Side-chain swaps in an antibody Fv directed at ParE

The target is plasmid stabilization system protein ParE from Algoriphagus.

Target sequence: MRIHFTEEAWNSLDKTTDFYLFELDIPAFIVDKIIRELLKKVQLLVENPYLGQKEPFLSHLGKNHRRIFYMNIKIIYRIEEDELYITDFFDSRQNPSKMKS

Starting Fv, with heavy (HC) and light (LC) chains each numbered sequentially: VH: DVQLQESGPSLVKPSQTLSLTCSVTGDPVNRVQWSWIRKFPGNRLEYMGYVGYRGSTYYNPSLKSRISITRDTSKNQYYLDLNSVTTEDTATYYCANGYGAYWGQGTLVTVSA VL: DIVLTQSPATLSVTPGNSVSLSCRASQSVDDDLHWYQQKSHESPRLLIKFGAIRMSGIPSRFSGSGSGTDFTLSINSVETEDFGMYFCQQEDNPPFTFGGGTKLEIK

The predicted pose of the binder on its target:
Amino acid sequence: MRIHFTEEAWNSLDKTTDFYLFELDIPAFIVDKIIRELLKKVQLLVENPYLGQKEPFLSHLGKNHRRIFYMNIKIIYRIEEDELYITDFFDSRQNPSKMKS
Amino acid sequence: DVQLQESGPSLVKPSQTLSLTCSVTGDPVNRVQWSWIRKFPGNRLEYMGYVGYRGSTYYNPSLKSRISITRDTSKNQYYLDLNSVTTEDTATYYCANGYGAYWGQGTLVTVSA
Amino acid sequence: DIVLTQSPATLSVTPGNSVSLSCRASQSVDDDLHWYQQKSHESPRLLIKFGAIRMSGIPSRFSGSGSGTDFTLSINSVETEDFGMYFCQQEDNPPFTFGGGTKLEIK
């Protein structure tokens, strides 16, 4: 199963890392470790793609988006034609008004 | 479809700076970690360092003030500079992504007078 | 620095038999331990990530187990293409380190 990251997922990860670096003052080395742990979680999905729960806020899209968590970060994904698409990384402690859709 | 390719000199004189380029296709260098690893004669591997997400760097303390890893996102390349080399820096140098799934073919660099 | 000790240094095996390669860490690395194969004149090839996750395209005869300090790479029914060097690597805490390797050779 191949893994694809959308541009929206990368953009959302940028916002999350900005939140960690500048609002929470987390050292850059620790943020790098958090990113490695997120990518580890994504790799574990390859072994069990249906591990995450369905994401009800995206159900209107009809693409069966699912979610897993690492710490306070949602990893949003979908499975299409036996391929894994990572669509979002969002820390729930971040002000929702700072989200871009 | 990620591919990595090392380029640079195969021979460097002691006290000079060793400079290598890793050219990446199929994935942007401003994502995840991008690493340099070297293999000495005798099959010993050493993790040299990385350039990480958003441009953070980490260097092996054994290389501390001699190493610099940088990137150019417009060329999709990242670089190794190792200053003040000695014959003990003779090794095969690899670039690799932080996921570890993709490695370049390696380039042998010999340091000798 | 986290020292990874691989044993044995050399492992001689007849094709068709099964083997286990050991990697022991000087302190816990959780499951941030990876296994590489390197044949002569080739780049390292990632076999197992995070202690037990087999990478795409790696034959099912390869498996990884363990966590913390003790890790094992198992090869069921070794094939002639499996001979070469095997390295473990930790990514739990910088500096990231490699083991000294195990040479798998024909008996």
């Amino acid at each position: 199963m191949r893994i694809h990251f959308t541009e929206e997922a990368w953009n959302s990860l940028d916002k999350t890392t900005d939140f960690y670096l500048f609002e929470l003052d987390i050292p850059a080395f620790i943020v790098d470790k958090i990113i490695r742990e997120l990518l580890k979680k994504v790799q574990l999905l390859v072994e069990n793609p249906y591990l995450g729960q369905k994401e009800p806020f995206l159900s209107h899209l009809g693409k069966n988006h699912r979610r897993i968590f690492y710490m306070n970060i949602k990893i949003i994904y979908r499975i299409e034609e036996d391929e894994l698409y990572i669509t979002d990384f969002f820390d729930s402690r971040q002000n929702p008004s700072k989200m871009k859709s | 479809d990620v591919q990595l390719q090392e380029s640079g000199p195969s021979l460097v004189k002691p006290s000079q700076t060793l400079s290598l380029t890793c050219s990446v296709t199929g994935d942007p260098v401003n994502r995840v970690q991008w690493s340099w690893i070297r293999k000495f004669p005798g099959n010993r591997l050493e993790y040299m360092g990385y350039v990480g997400y958003r441009g953070s760097t980490y260097y092996n303390p054994s290389l501390k003030s001699r190493i610099s890893i940088t990137r150019d996102t417009s060329k999709n390349q990242y670089y190794l500079d190792l200053n003040s080399v000695t014959t003990e820096d003779t090794a095969t140098y690899y670039c690799a992504n932080g996921y570890g799934a993709y490695w370049g073919q390696g380039t042998l660099v010999t340091v000798s007078a | 620095d986290i020292v990874l000790t691989q044993s044995p240094a050399t492992l001689s095996v007849t094709p068709g038999n099964s083997v286990s390669l050991s990697c022991r860490a000087s302190q816990s690395v959780d499951d941030d331990l990876h296994w590489y194969q390197q044949k002569s004149h080739e780049s390292p090839r990632l076999l197992i990530k995070f202690g037990a996750i087999r990478m795409s395209g790696i034959p099912s005869r390869f498996s990884g187990s363990g966590s913390g300090t003790d890790f094992t790479l198992s090869i069921n029914s070794v094939e002639t293409e499996d001979f070469g060097m095997y390295f473990c690597q930790q990514e739990d805490n910088p500096p990231f380190t490699f083991g000294g390797g195990t040479k798998l050779e024909i008996k």

All target–binder structures here are models, and the binding outcomes are predicted from them rather than measured.

(1) LC F96P replaces a CDR-L3 phenylalanine that rests against target Arg36. Predicted binding is far weaker than for the starting design, which remains the running best. The variant cannot be placed reliably on the target, so its contacts are unknown. Proline removes the aromatic ring and constrains the backbone, and either change could be responsible.

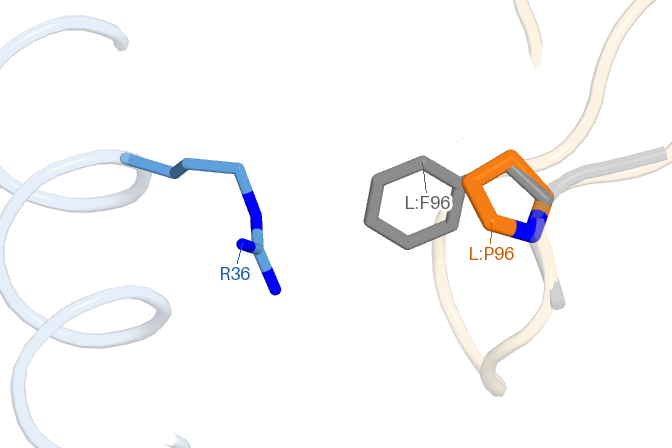
LC F96P is overlaid on the earlier design's pose near target Arg36, with the old side chain gray, the new one orange and the target blue. Dashes in these pictures mark polar contacts in a single prediction; the description keeps to bonds found in a majority of the models.

(2) LC F96A trims the same ring, which lies against target Arg36, to a methyl group. The variant ranks far worse and is dropped. Again, no dependable binding mode emerges. Since alanine lacks proline's backbone constraint, loss of the ring is the likelier common cause, whether it matters for touching the target or for supporting the neighboring loops.

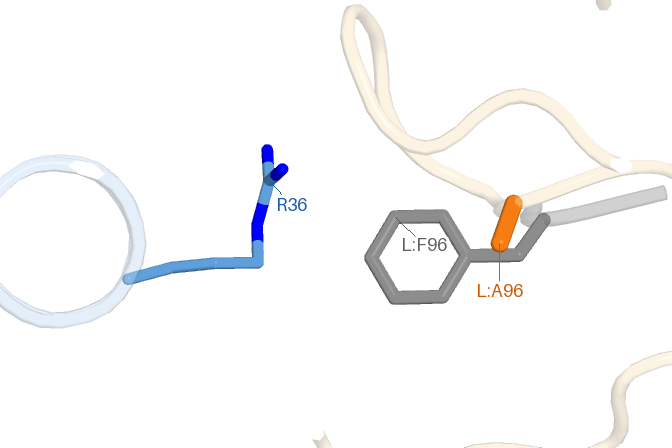
LC F96A is shown beside target Arg36.

(3) HC Y50N is combined with LC R54I. HC Tyr50, in CDR-H2, lies against target Asp32 and hydrogen-bonds to it, while LC Arg54, in CDR-L2, has no consistent target contact. Predicted binding is much weaker, and neither swap is kept. The modeled complex is too uncertain to read. Asparagine may be too short to reach target Asp32, but an indirect effect of the LC swap cannot be excluded.

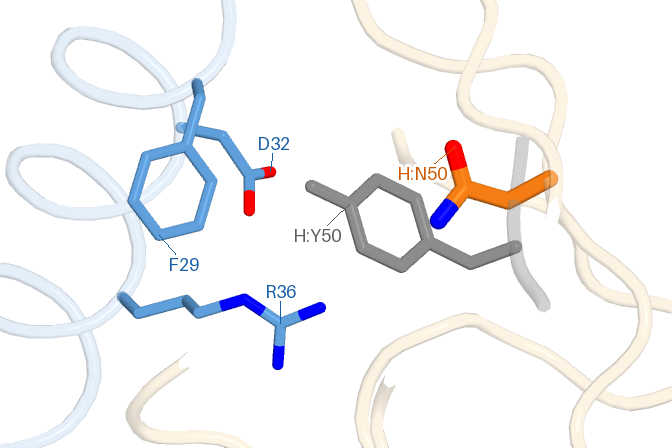
HC Y50N is shown with target Phe29, Asp32 and Arg36.

(4) HC Y53P replaces a CDR-H2 tyrosine that sits among target Trp10, Leu13, Asp14, Thr17 and Ile35 and hydrogen-bonds to the side chain and backbone of that aspartate. It ranks far worse, so the starting design stands. No reliable placement is found. Proline probably fails to fill this largely hydrophobic patch, lacks the hydroxyl and may also distort the loop.

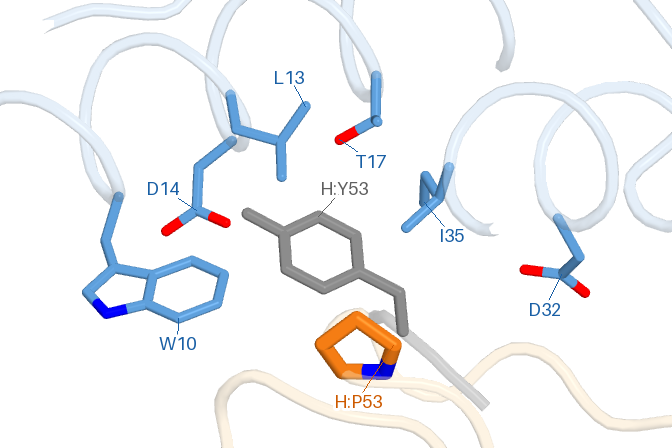
HC Y53P is shown among target Trp10, Leu13, Asp14, Thr17, Asp32 and Ile35.

(5) LC D32N neutralizes a CDR-L1 aspartate that forms a salt bridge with target Lys40 and lies close to target Glu37. Predicted binding is stronger, and the variant becomes the running best. LC Asn32 hydrogen-bonds to target Lys40. The similarly sized amide likely preserves a polar link to the lysine while relieving repulsion from the glutamate.

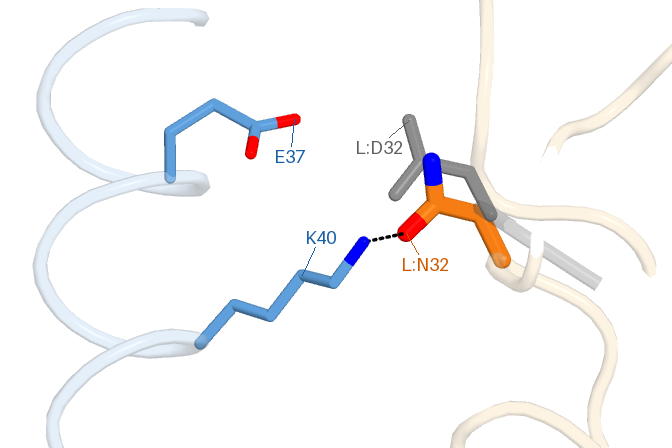
LC D32N is shown with target Glu37 and Lys40.

(6) HC Y58I changes a CDR-H2 tyrosine with no persistent target contact. The ranking is essentially unchanged, and the swap is not carried forward. HC Ile58 meets target Phe29, while LC Phe50 loses contact with target Gln43. The hydrophobic gain may be small, or offset by that loss.

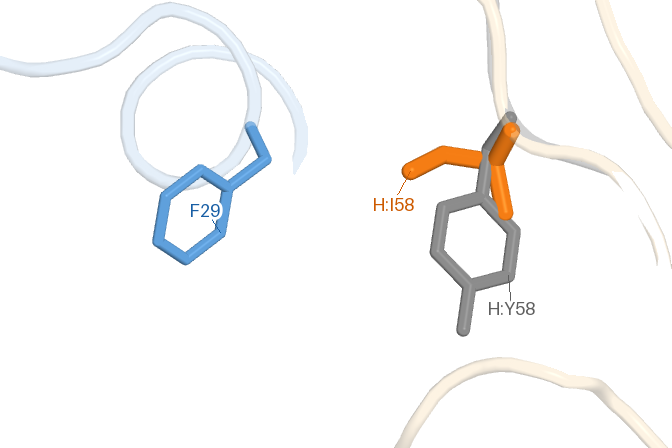
HC Y58I is shown beside target Phe29.

(7) HC R31Y/R54D replaces two arginines. HC Arg31, in CDR-H1, forms a salt bridge with target Glu7 and leans on target Trp10; HC Arg54, in CDR-H2, pairs with target Asp18 and touches target Thr17 and Leu21. Predicted binding is far weaker, and both swaps are discarded. The variant has no trustworthy modeled orientation. Removing positive charges and adding a negative one probably suits this acidic helix poorly, although the effects of the swaps cannot be separated.

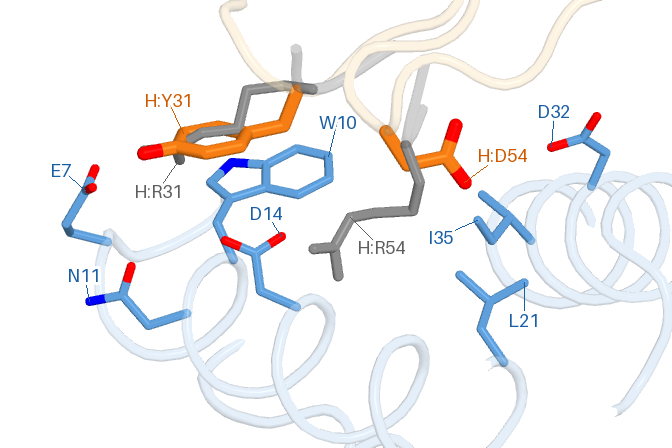
HC R31Y/R54D is overlaid on the earlier design's pose, with target residues including Glu7, Trp10, Asp14 and Leu21.

(8) HC S56I exchanges a CDR-H2 serine, hydrogen-bonded to target Asp32, for a branched hydrophobic residue. The variant ranks better and takes over as the running best. HC Ile56 now lies against target Asp32. Elsewhere, HC Tyr99 and LC Lys49 gain contacts with target Gln43, and LC Phe50 reaches target Leu44, while HC Arg54 leaves target Leu21 and LC Phe96 leaves target Arg36. Added packing plausibly outweighs the lost hydrogen bond, though the wider shifts may contribute.

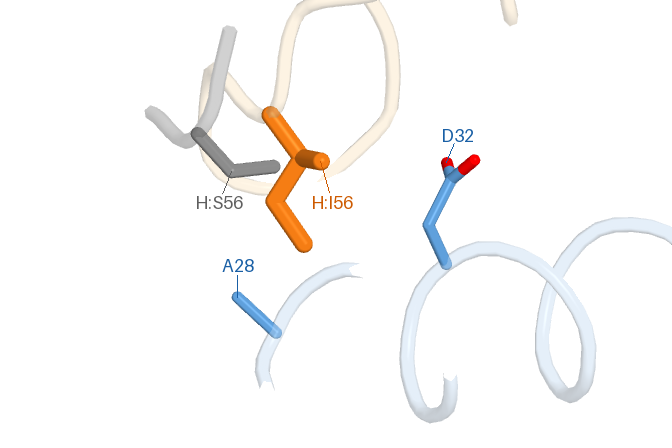
HC S56I is shown with target Ala28 and Asp32.

(9) HC Y99W is paired with LC K49Q. HC Tyr99, in CDR-H3, hydrogen-bonds to the target backbone at Arg36 and Lys40 and touches target Lys40 and Gln43; the framework residue LC Lys49 hydrogen-bonds to target Gln43. Predicted binding is about the same, leaving the running best in place. HC Trp99 rests on target Leu39 and Lys40, and LC Gln49 only grazes target Gln43. The larger ring may compensate for the lost hydrogen bonds.

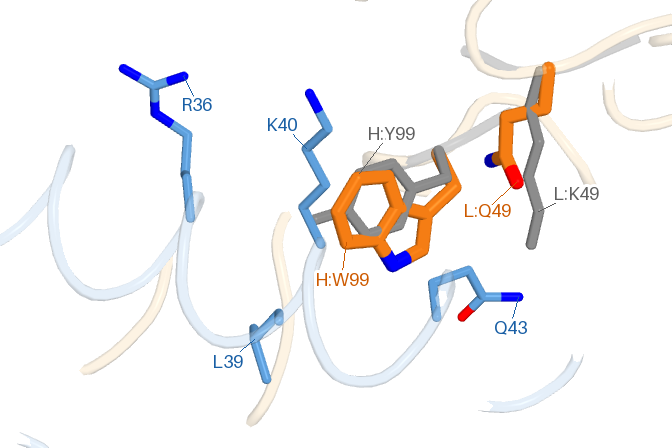
HC Y99W and LC K49Q are shown with target Arg36, Leu39, Lys40 and Gln43.

(10) HC R54K accompanies LC F50W. HC Arg54 forms a salt bridge with target Asp18 and a hydrogen bond to the backbone of target Asp14; LC Phe50, in CDR-L2, covers target Lys40 and Leu44. The variant ranks about level with the running best and is not adopted. HC Lys54 keeps only the salt bridge, while LC Trp50 also reaches target Gln43. HC Ile56 gains target Ala28, and LC Lys49 loses its hydrogen bond to target Gln43. Conserving charge and aromatic character probably keeps these trades near balance.

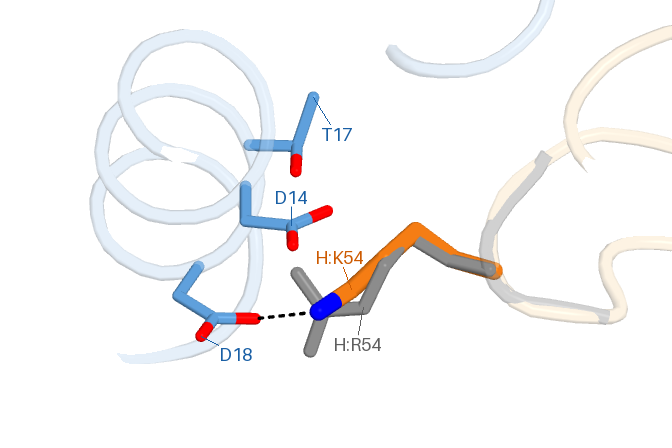
HC R54K is shown with target Asp14, Thr17 and Asp18.

(11) HC Y50N is now made alone, replacing a tyrosine that touches target Asp32 and hydrogen-bonds to both it and target Arg36. Predicted binding is weaker, so the tyrosine stays. HC Asn50 makes no lasting target contact, which suggests that it lacks the necessary reach. HC Val32 picks up target Trp10, and HC Arg54 loses its bond to the backbone of target Asp14. The decline is milder than in variant 3, which also carries LC R54I and has a different background.

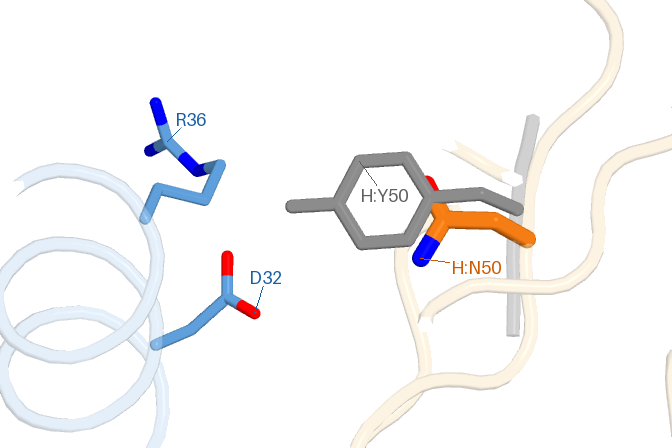
HC Y50N is shown with target Asp32 and Arg36.

(12) HC P28S/G98Q alters a CDR-H1 proline and a CDR-H3 glycine, neither in regular contact with the target. This variant ranks better, and both swaps join the running best. HC Ser28 remains out of contact, and HC Gln98 merely brushes target Leu39. HC Arg31 gains a salt bridge with target Asp14 and the LC Asp92 backbone bonds to target Lys33, while HC Tyr53 loses a hydrogen bond to the backbone of target Trp10. Contacts at the swapped sites do not explain the gain; either swap might act through loop shape.

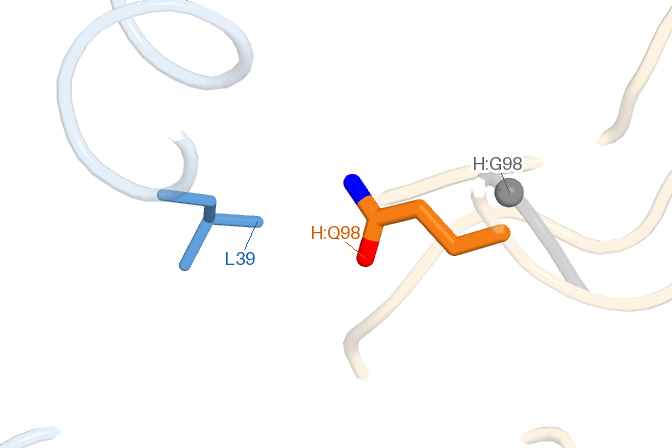
HC G98Q is shown beside target Leu39.

(13) LC F50M puts a flexible side chain in place of the ring that spans target Lys40, Gln43 and Leu44. The result ranks worse and is set aside. LC Met50 retains target Lys40 and Leu44 but not Gln43, and the LC Asp92 backbone loses its bond to target Lys33. A broad aromatic face seems to suit this surface, consistent with the tolerance of tryptophan in variant 10.

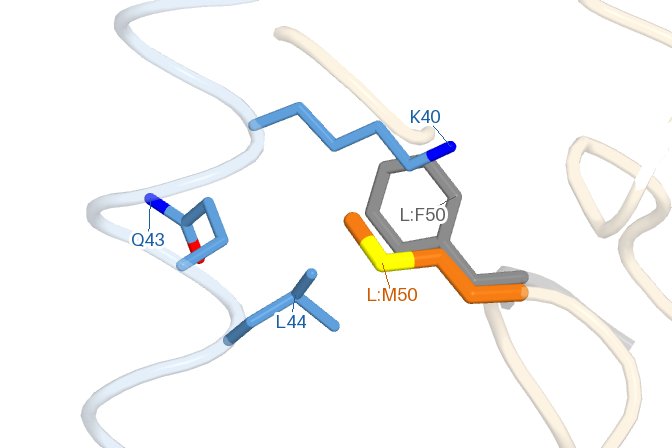
LC F50M is shown with target Lys40, Gln43 and Leu44.

(14) HC Y58I is combined with LC D31T. HC Tyr58 has no sustained target contact, whereas LC Asp31, in CDR-L1, forms a salt bridge with target Lys40. Predicted binding is stronger, making this the running best. HC Ile58 sits against target Phe29 and Asp32, and LC Thr31 hydrogen-bonds to target Lys40. Among other shifts, HC Ile56 reaches target Ala28, HC Tyr53 regains the backbone of target Trp10, and LC Phe50 leaves target Leu44. HC Y58I alone is neutral in variant 6, but that background lacks HC Ile56, so the gain could reflect the neighboring isoleucines, reduced negative charge in CDR-L1, or both.

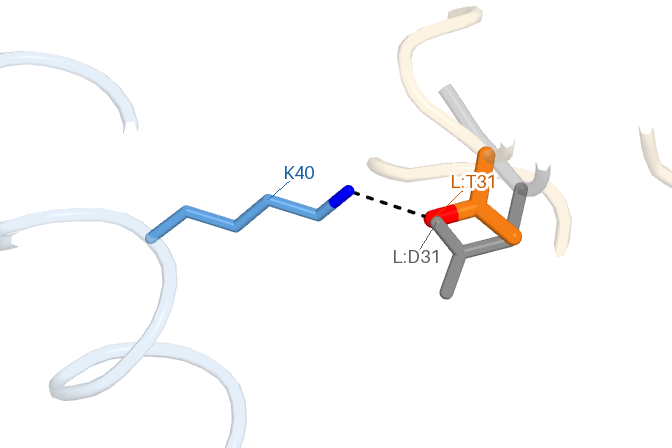
LC D31T is shown beside target Lys40.

(15) HC G52N/Y99W changes a CDR-H2 glycine without a stable target contact and the CDR-H3 tyrosine that now touches target Gln43. There is little change in predicted binding, and the running best is retained. HC Asn52 hydrogen-bonds to target Asp32, HC Trp99 meets target Leu39 and Gln43, and HC Arg54 adds interactions with target Thr17 and Ile35. However, HC Tyr53 loses its bonds to the target backbone at Trp10 and Asp14, and HC Gln33 no longer lies against target Arg36. The gains and losses appear to cancel.

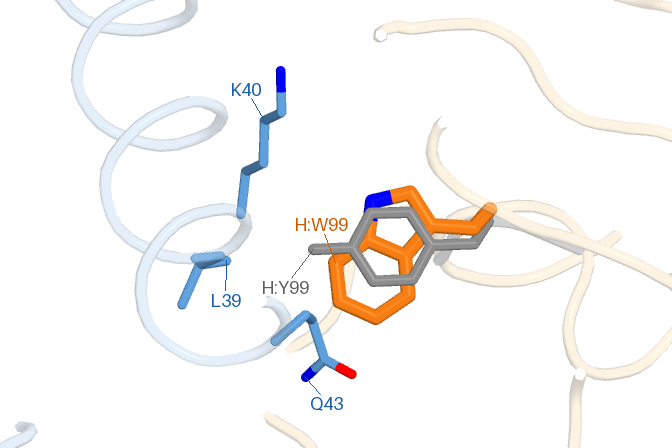
HC Y99W is shown with target Leu39, Lys40 and Gln43.

(16) HC R54K is paired with LC I53E. HC Arg54 forms salt bridges with target Asp14 and Asp18 and lies along target Asp14 and Thr17; LC Ile53, in CDR-L2, touches target Glu47. The variant ranks worse, and neither swap is kept. HC Lys54 loses the salt bridge with target Asp14, LC Glu53 brings a negative charge close to target Glu47, and LC Phe50 parts from target Gln43. Repulsion between the glutamates is a likely cause, though the lysine may share responsibility.

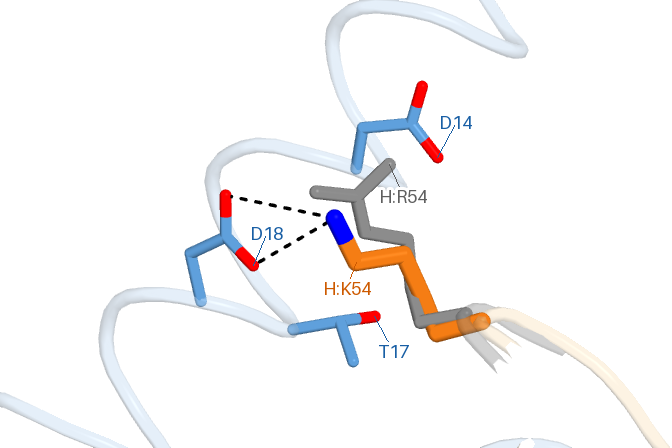
HC R54K is shown near target Asp14, Thr17 and Asp18.

The overall best is variant 14, carrying HC P28S/S56I/Y58I/G98Q and LC D31T/D32N. It ranks far better than the starting design, and its interface is modeled with confidence.

Final sequence: VH: DVQLQESGPSLVKPSQTLSLTCSVTGDSVNRVQWSWIRKFPGNRLEYMGYVGYRGITIYNPSLKSRISITRDTSKNQYYLDLNSVTTEDTATYYCANQYGAYWGQGTLVTVSA VL: DIVLTQSPATLSVTPGNSVSLSCRASQSVDTNLHWYQQKSHESPRLLIKFGAIRMSGIPSRFSGSGSGTDFTLSINSVETEDFGMYFCQQEDNPPFTFGGGTKLEIK

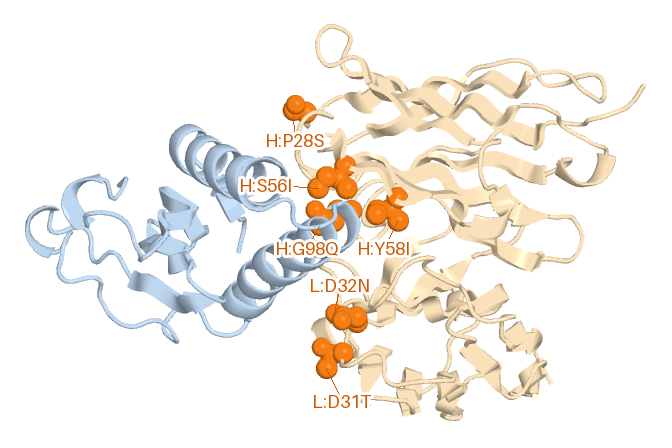
The final complex is shown with the target pale blue, the binder pale orange and side chains that differ from the start as orange spheres.

Against this helical face of ParE, the predictions favor aromatic side chains at the center of the interface. HC Tyr53 fills the patch around target Trp10, Leu13 and Ile35, HC Tyr50 hydrogen-bonds to target Asp32 and Arg36, and LC Phe96 lies against that arginine. An aromatic ring is also preferred at LC position 50, over target Lys40 and Gln43. Tryptophan there or at HC position 99, tried only in paired swaps, brings no net predicted gain.

Around this center, the models favor positive charge at HC positions 31 and 54, facing target Glu7, Asp14 and Asp18. Near target Lys40, which has Glu37 beside it, they prefer a neutral hydrogen-bonding residue at LC position 32 and possibly 31. Isoleucine suits HC position 56, near target Leu21, Ala28, Val31 and Asp32, and may help at HC position 58, beside target Phe29. The predictions disfavor shrinking the central aromatics or replacing them with proline and, on the evidence of paired swaps, placing acidic residues at HC position 54 or LC position 53, opposite the target's own carboxylates.